# Designing a minibinder for PSF2

The target is DNA replication complex GINS protein PSF2 from Debaryomyces hansenii.

Target sequence: MVLPAHLQNSLMPSEVSFLAENEYITILPRYSMKKLELIGTKVPTLRGMRREKIPIWIAVILKSQDKCNIVPPEWLNLIYLKEKYEEELKQPHKFSVLPWNWLEISKILLNKAADDLSDPTHQLRSIIQDLREIRLVKSRKGLKELNESNIQLDGLSLLEINELRPFVLTVMNKLRQLHESVNTKTDRGTGNDQDDDMYHDVSDNE

Starting binder: SMYEEIESKVERVFDLAEDNSEEFLEEAEDLMEDMEDFKEEVEEEIEDLKKRAGGDKRLKLMLELNEMMLGVNRFVYQMIKVIIKQKNHQ

Here is the predicted structure of the unmutated complex.
């Protein structure tokens, strides 16, 4: 079934198309609503003033139509997130336990359902940004210490993995170029040039 | 080279993951097998270099580069495992 035109315009493109939008979230419908069959999912009959679990992308649409309130996840509040931030500081080689899609869901709810959240949105955005930054710094440090660190990446969200992608690919490319340059000089066996030429090329040409 | 092939496959697998492509899982598992083979080959090279390095600056640098290549291989392997694990939650 093709989505009605007004629903198609309320979907966010790339970040919401990531798998998080198909996750279920609890809502409180304001009215009873009939069962709907949509592309790839079925919405059961919703009972007014009773908690129901539906996919996030549907919940956002109903919220925009003022047909429900979103019940925020238990972890999406200042107290919980500040505790997780302190945990991140204490663990240099692993990540605090957060839901696997915590960053994705946070971004959706702050953008589309801020009035249903338990804390002021600017404070939630601030602590989420702090968590995101400390986890990114920790990941980059683990990447810089490749031969010394056994950082464990379990606990990173897909968005956080995607943020690491350009750094990882750059490191892989630089290591290949350095390895080729050193190996080429070793294979030539000349020894009459500066031994440090490889380091100058890396610092300037990368 | 094996490293160059892995580098290209890593970029492709990340693209497939971002696009939520049906091909992702098969290509990711194939890449992980290649990365395991690379790990074994690099570990042998590291052992050889440790025997030969002595005071030779170029061989010591080559040893360090191989150790770093092994490290990034392990790092990316973990990234792929995280992606697979999260897609299985769906």
């Amino acid at each position: 079934m093709v989505l009605p035109a007004h629903l198609q315009n309320s979907l966010m493109p790339s970040e919401v198309s990531f798998l998080a939008e198909n996750e279920y979230i609890t809502i409180l419908p304001r009215y009873s609503m009939k069962k709907l069959e949509l592309i790839g999912t079925k919405v059961p009959t919703l009972r007014g003033m009773r908690r129901e679990k539906i996919p996030i992308w549907i919940a956002v649409i109903l919220k925009s139509q003022d047909k429900c309130n979103i019940v925020p996840p238990e972890w999406l509040n200042l107290i919980y997130l500040k505790e997780k931030y302190e945990e991140e500081l204490k663990q240099p080689h692993k990540f605090s336990v957060l839901p696997w899609n915590w960053l994705e869901i946070s971004k959706i709810l702050l953008n589309k359902a801020a009035d249903d959240l338990s804390d002021p949105t600017h404070q939630l955005r601030s602590i989420i940004q702090d968590l995101r930054e400390i986890r990114l710094v920790k990941s980059r440090k683990g990447l810089k210490e490749l031969n010394e660190s056994n950082i464990q990446l379990d606990g990173l969200s897909l968005l956080e993995i995607n943020e690491l992608r350009p750094f990882v690919l750059t490191v892989m490319n630089k290591l290949r170029q350095l390895h080729e340059s050193v190996n080429t000089k070793t294979d030539r066996g000349t020894g009459n040039d500066q031994d440090d030429d490889m380091y100058h090329d890396v610092s300037d040409n990368e | 080279s094996m490293y160059e092939e892995i580098e290209s496959k890593v970029e492709r697998v990340f693209d497939l993951a971002e696009d939520n492509s049906e091909e992702f899982l098969e290509e990711a598992e194939d890449l992980m097998e290649d990365m395991e083979d690379f790990k074994e080959e690099v570990e042998e090279e590291i052992e050889d270099l440790k025997k030969r390095a002595g005071g030779d600056k170029r061989l010591k640098l080559m040893l360090e580069l191989n150790e770093m290549m092994l490290g990034v291989n392990r790092f990316v392997y973990q990234m792929i495992k995280v992606i697979i694990k999260q897609k299985n939650h769906q």

All structures and outcomes here are computed, and none has been confirmed by experiment.

## Round 1

What does p.Phe14Trp + p.Glu18Asp do in the binder's first helix?

Prediction: The pair ranks level with the start and is not kept. Phe14 rests against target Arg165, while the larger tryptophan also reaches Ile161, Asn162, Leu164 and Val168. The shorter Asp18 loses the salt bridge to Arg165, and binder Phe75 leaves Leu164 and Val168, so gains and losses may cancel.

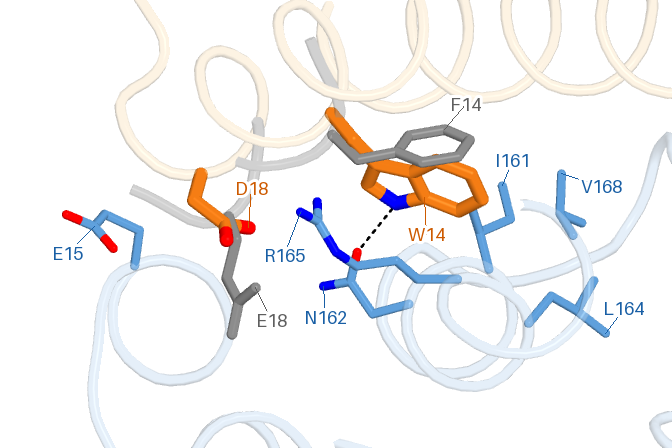
Changes p.Phe14Trp + p.Glu18Asp (old side chains gray, new orange) with target Ile161, Asn162 and Arg165 (blue). Only one of the repeated predictions is pictured each time, with dashes for its possible hydrogen bonds; some don't hold up in repeat predictions, and the text doesn't count them.

## Round 2

How does p.Asp56Ser + p.Leu61Met fare?

Prediction: It makes little difference, so the starting design stays. In a binder loop, Ser56 only grazes the target. On the third helix, position 61 trades target Val182 and Tyr199 for Thr190.

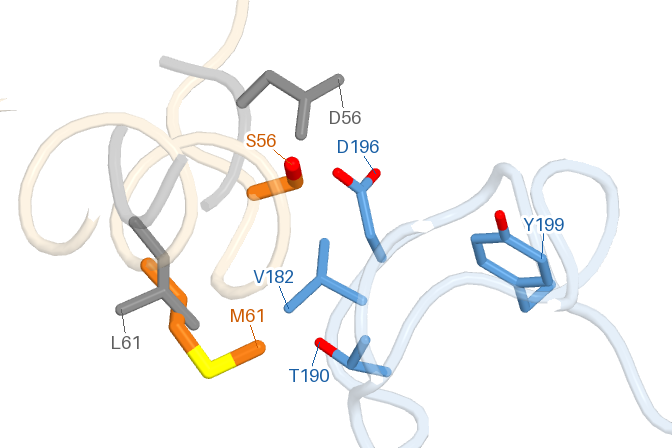
Changes p.Asp56Ser + p.Leu61Met with target Val182, Thr190, Asp196 and Tyr199.

## Round 3

What follows from p.Glu4Arg + p.Leu61Trp?

Prediction: The pair is predicted to be tolerated, without benefit, and is dropped. Arg4 replaces repulsion from target Glu180 with a salt bridge, but now shares the charge of neighboring Arg176. Binder position 61 keeps target Tyr199 and exchanges Val182 for His200.

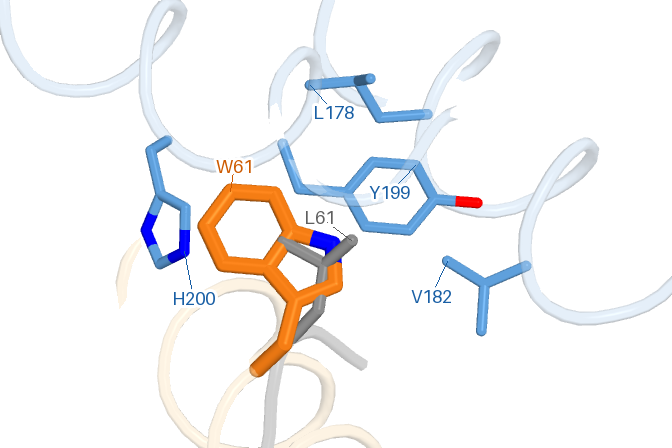
Change p.Leu61Trp with target Val182, Tyr199 and His200.

## Round 4

Where does p.Tyr3Phe + p.Met62Leu + p.Met68Leu rank?

Prediction: It ranks alongside the start, which remains in place. Lacking the hydroxyl, Phe3 in the first helix loses a hydrogen bond to the backbone of target Met172 but adds contact with Leu175. Both leucines preserve much of the methionines' packing.

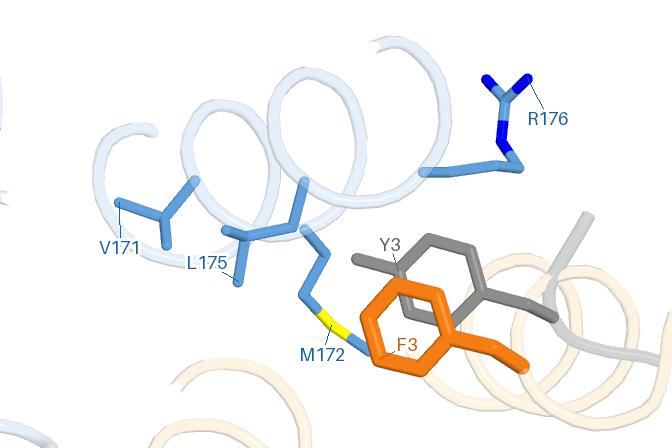
Change p.Tyr3Phe with target Met172, Leu175 and Arg176.

## Round 5

What happens with p.Met62Glu + p.Met68Lys in the third helix?

Prediction: Together they are predicted to strengthen binding and are carried forward. Met62 lies against target His179, Val182 and Asn183, whereas Glu62 only brushes the last two. Lys68 keeps methionine's contact with target Leu175, plausibly through its hydrocarbon stem. These contacts do not explain the gain.

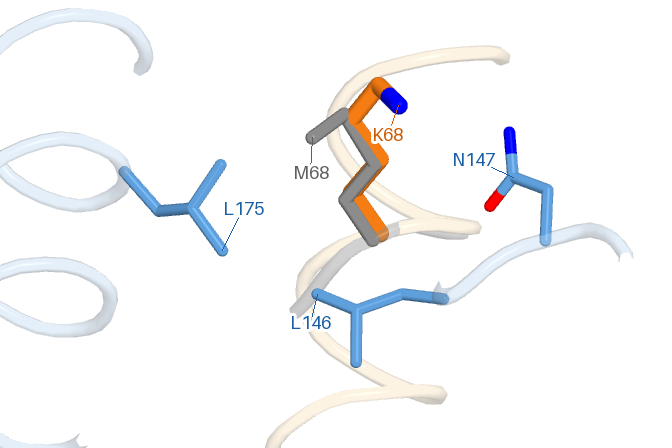
Change p.Met68Lys with target Leu146, Asn147 and Leu175.

## Round 6

How does p.Asp56Ser + p.Leu65Ala + p.Lys68Leu compare?

Prediction: It roughly ties with the best design so far and is set aside. The small Ala65 holds target Leu178 but no longer reaches Val182. Leu68 touches target Asn147 as well as Leu175, and Ser56 finds no lasting partner.

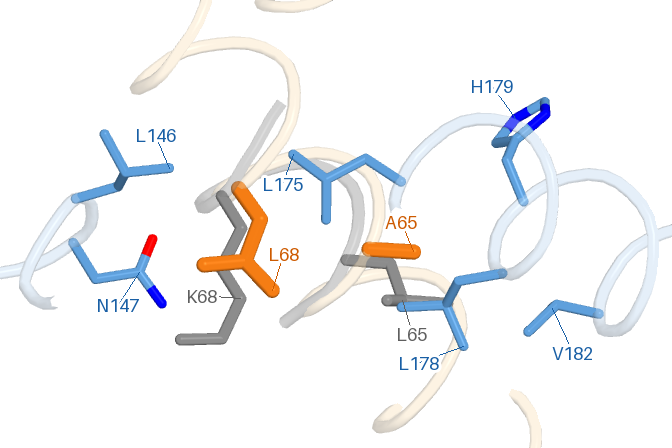
Changes p.Leu65Ala + p.Lys68Leu with target Asn147, Leu175, Leu178 and Val182.

## Round 7

What is the effect of p.Glu4Asp + p.Glu67Leu + p.Gln90Ser?

Prediction: The set is predicted to be neutral and is not adopted. Asp4, still acidic, stays near target Arg176 and Glu180, and position 67 still only skims target Asn147. At the binder's tip, Ser90 retains target Leu19 but loses Trp100.

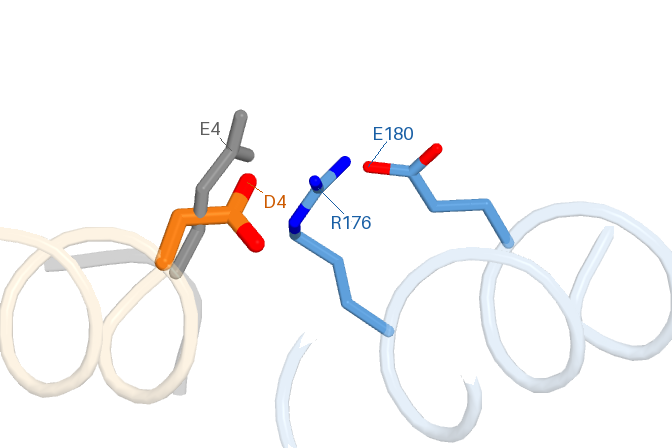
Change p.Glu4Asp with target Arg176 and Glu180.

## Round 8

What comes of p.Tyr3Val + p.Glu67Leu + p.Gln78Leu?

Prediction: The combination is predicted to be severely damaging and is discarded. The binder cannot be placed reliably, so its new contacts are unknown. Leu67 is tolerated in round 7, which casts suspicion on the other changes, singly or together. Valine lacks the ring that meets target Met172 and Arg176, and leucine cannot reproduce glutamine's hydrogen bonds to the backbone of target Ile151 and Leu153.

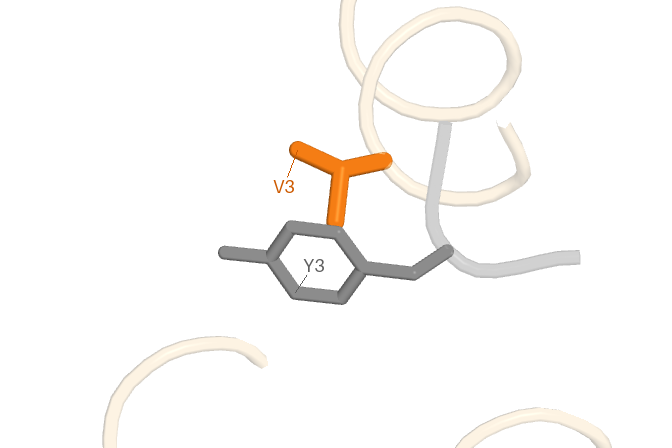
Change p.Tyr3Val, with the old binder superimposed on the new pose.

## Round 9

How does the third helix respond to p.Leu65Phe + p.Val82Leu?

Prediction: The ranking hardly moves, and neither change is kept. Both larger side chains reach further, Phe65 adding target Leu175 and His179, and Leu82 adding target Asp154. Binder Met69 loses His179, however, so the bulk may partly just redistribute packing.

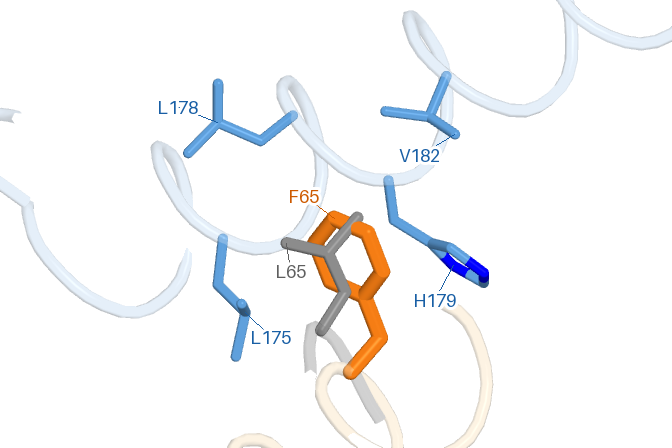
Change p.Leu65Phe with target Leu175, Leu178, His179 and Val182.

## Round 10

What does p.Glu18Phe + p.Val72Ala bring?

Prediction: This pair is predicted to boost binding and joins the best design so far. Position 18 gives up its salt bridge to target Arg165 and lays a ring against Val16, Leu158, Asn162 and Arg165. Ala72 largely withdraws from target Leu146, Met172 and Leu175. Burying the ring may help, but neither change is tested alone.

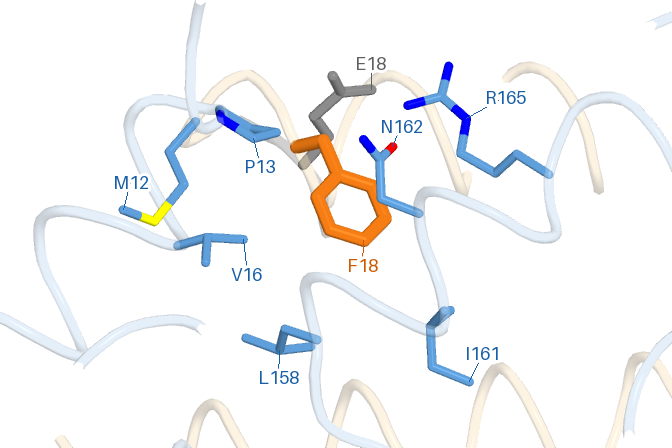
Change p.Glu18Phe with target Val16, Leu158, Asn162 and Arg165.

## Round 11

Where does p.Tyr3Phe + p.Glu67Gln + p.Gln86Ile land?

Prediction: It scores about even with the best design so far, which stands. Phe3 again trades its hydrogen bond for target Leu175, and Gln67 remains peripheral. Ile86 keeps target Trp100 and Leu158 without glutamine's bond to the Leu156 backbone, suggesting that bond is dispensable.

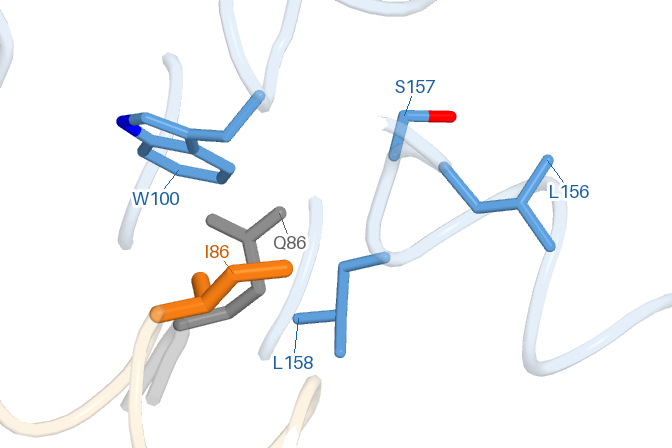
Change p.Gln86Ile with target Trp100, Leu156 and Leu158.

## Round 12

What results from p.Tyr3Trp + p.Phe18Asp + p.Gln86His?

Prediction: The trio is predicted to be tolerated but offers no gain and is left behind. Trp3 and His86 preserve their predecessors' contacts, with Trp3 adding target Leu175. Asp18 replaces the ring's packing with a salt bridge to target Arg165, so an aromatic residue may not be essential there.

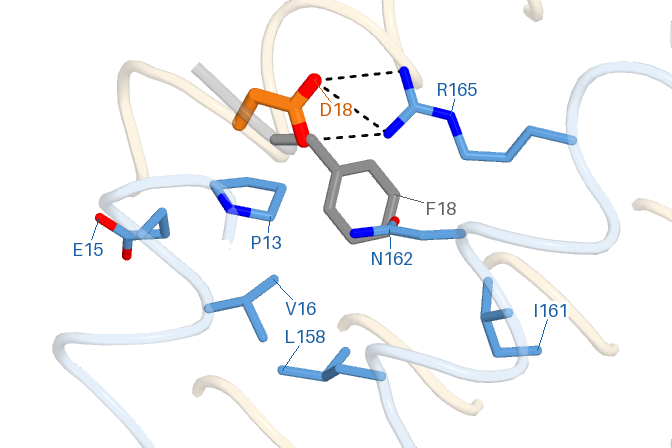
Change p.Phe18Asp with target Val16, Leu158, Asn162 and Arg165.

## Round 13

How does p.Glu67Gln + p.Lys85Arg perform?

Prediction: Modelled binding is essentially unchanged, and the pair is dropped. Both positions sit at the fringe of the interface. Gln67 grazes target Asn147 much as glutamate does, and Arg85 just reaches target Asp154, where lysine has no stable contact.

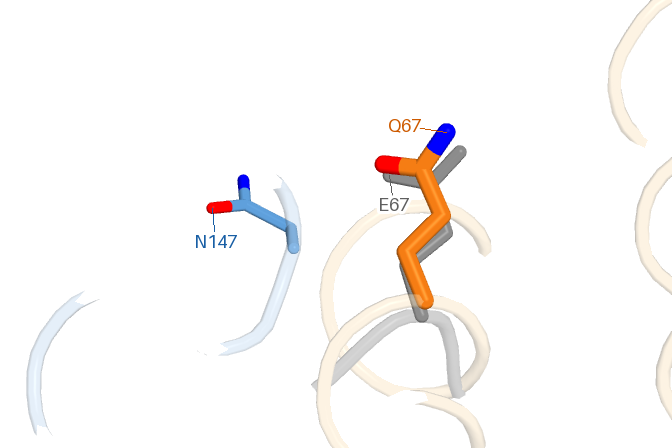
Change p.Glu67Gln with target Asn147.

## Round 14

What happens with p.Tyr3Phe + p.Lys68Leu + p.Met69Gln?

Prediction: It scores slightly above the best design so far and replaces it. Phe3 gains target Leu175 at the cost of its hydrogen bond, Leu68 keeps target Asn147 and Leu175, and the polar Gln69 eases away from Leu175 and His179. The first two changes appear in earlier neutral sets, so the small gain may depend on Gln69 or on the combination.

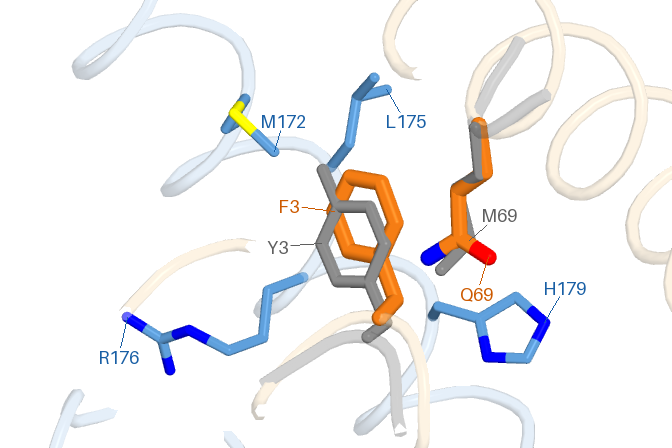
Changes p.Tyr3Phe + p.Met69Gln with target Met172, Leu175, Arg176 and His179.

## What does this target want from a binder?

The overall best design ranks far higher than the start and has a confidently predicted interface. It carries p.Tyr3Phe + p.Glu18Phe + p.Met62Glu + p.Met68Leu + p.Met69Gln + p.Val72Ala.

Final binder: SMFEEIESKVERVFDLAFDNSEEFLEEAEDLMEDMEDFKEEVEEEIEDLKKRAGGDKRLKLELELNELQLGANRFVYQMIKVIIKQKNHQ

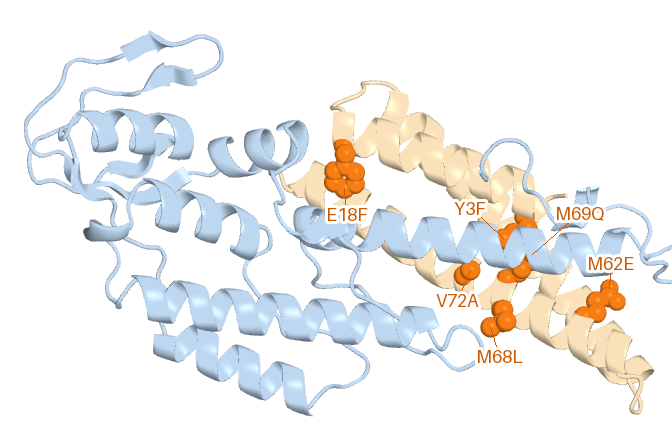
The final complex, with the target pale blue, the binder pale orange and side chains that differ from the start as orange spheres.

On the binder's first helix, the predictions favor an aromatic residue at position 3 against target Met172 and Arg176, with acidic Glu7 and Asp15 pairing with target Arg176 and Arg165, respectively. Rings at 14 and 18 also meet Arg165, although 18 can accept an acid.

On the third helix, favored designs retain nonpolar Phe75, Met79, Val82 and Ile83 over the target patch around Leu153, Ile161 and Val168, with Gln78 bonding to target backbone. Of these, 75, 79 and 83 are never varied, so their importance is inferred from contacts alone. Positions 62 and 69 accept polar side chains, and 72 a small one.

Extra bulk at 14, 61, 65 or 82 brings no predicted gain in the combinations tried. The clearest thing to avoid is removing the ring at 3 and the hydrogen-bonding amide at 78 together.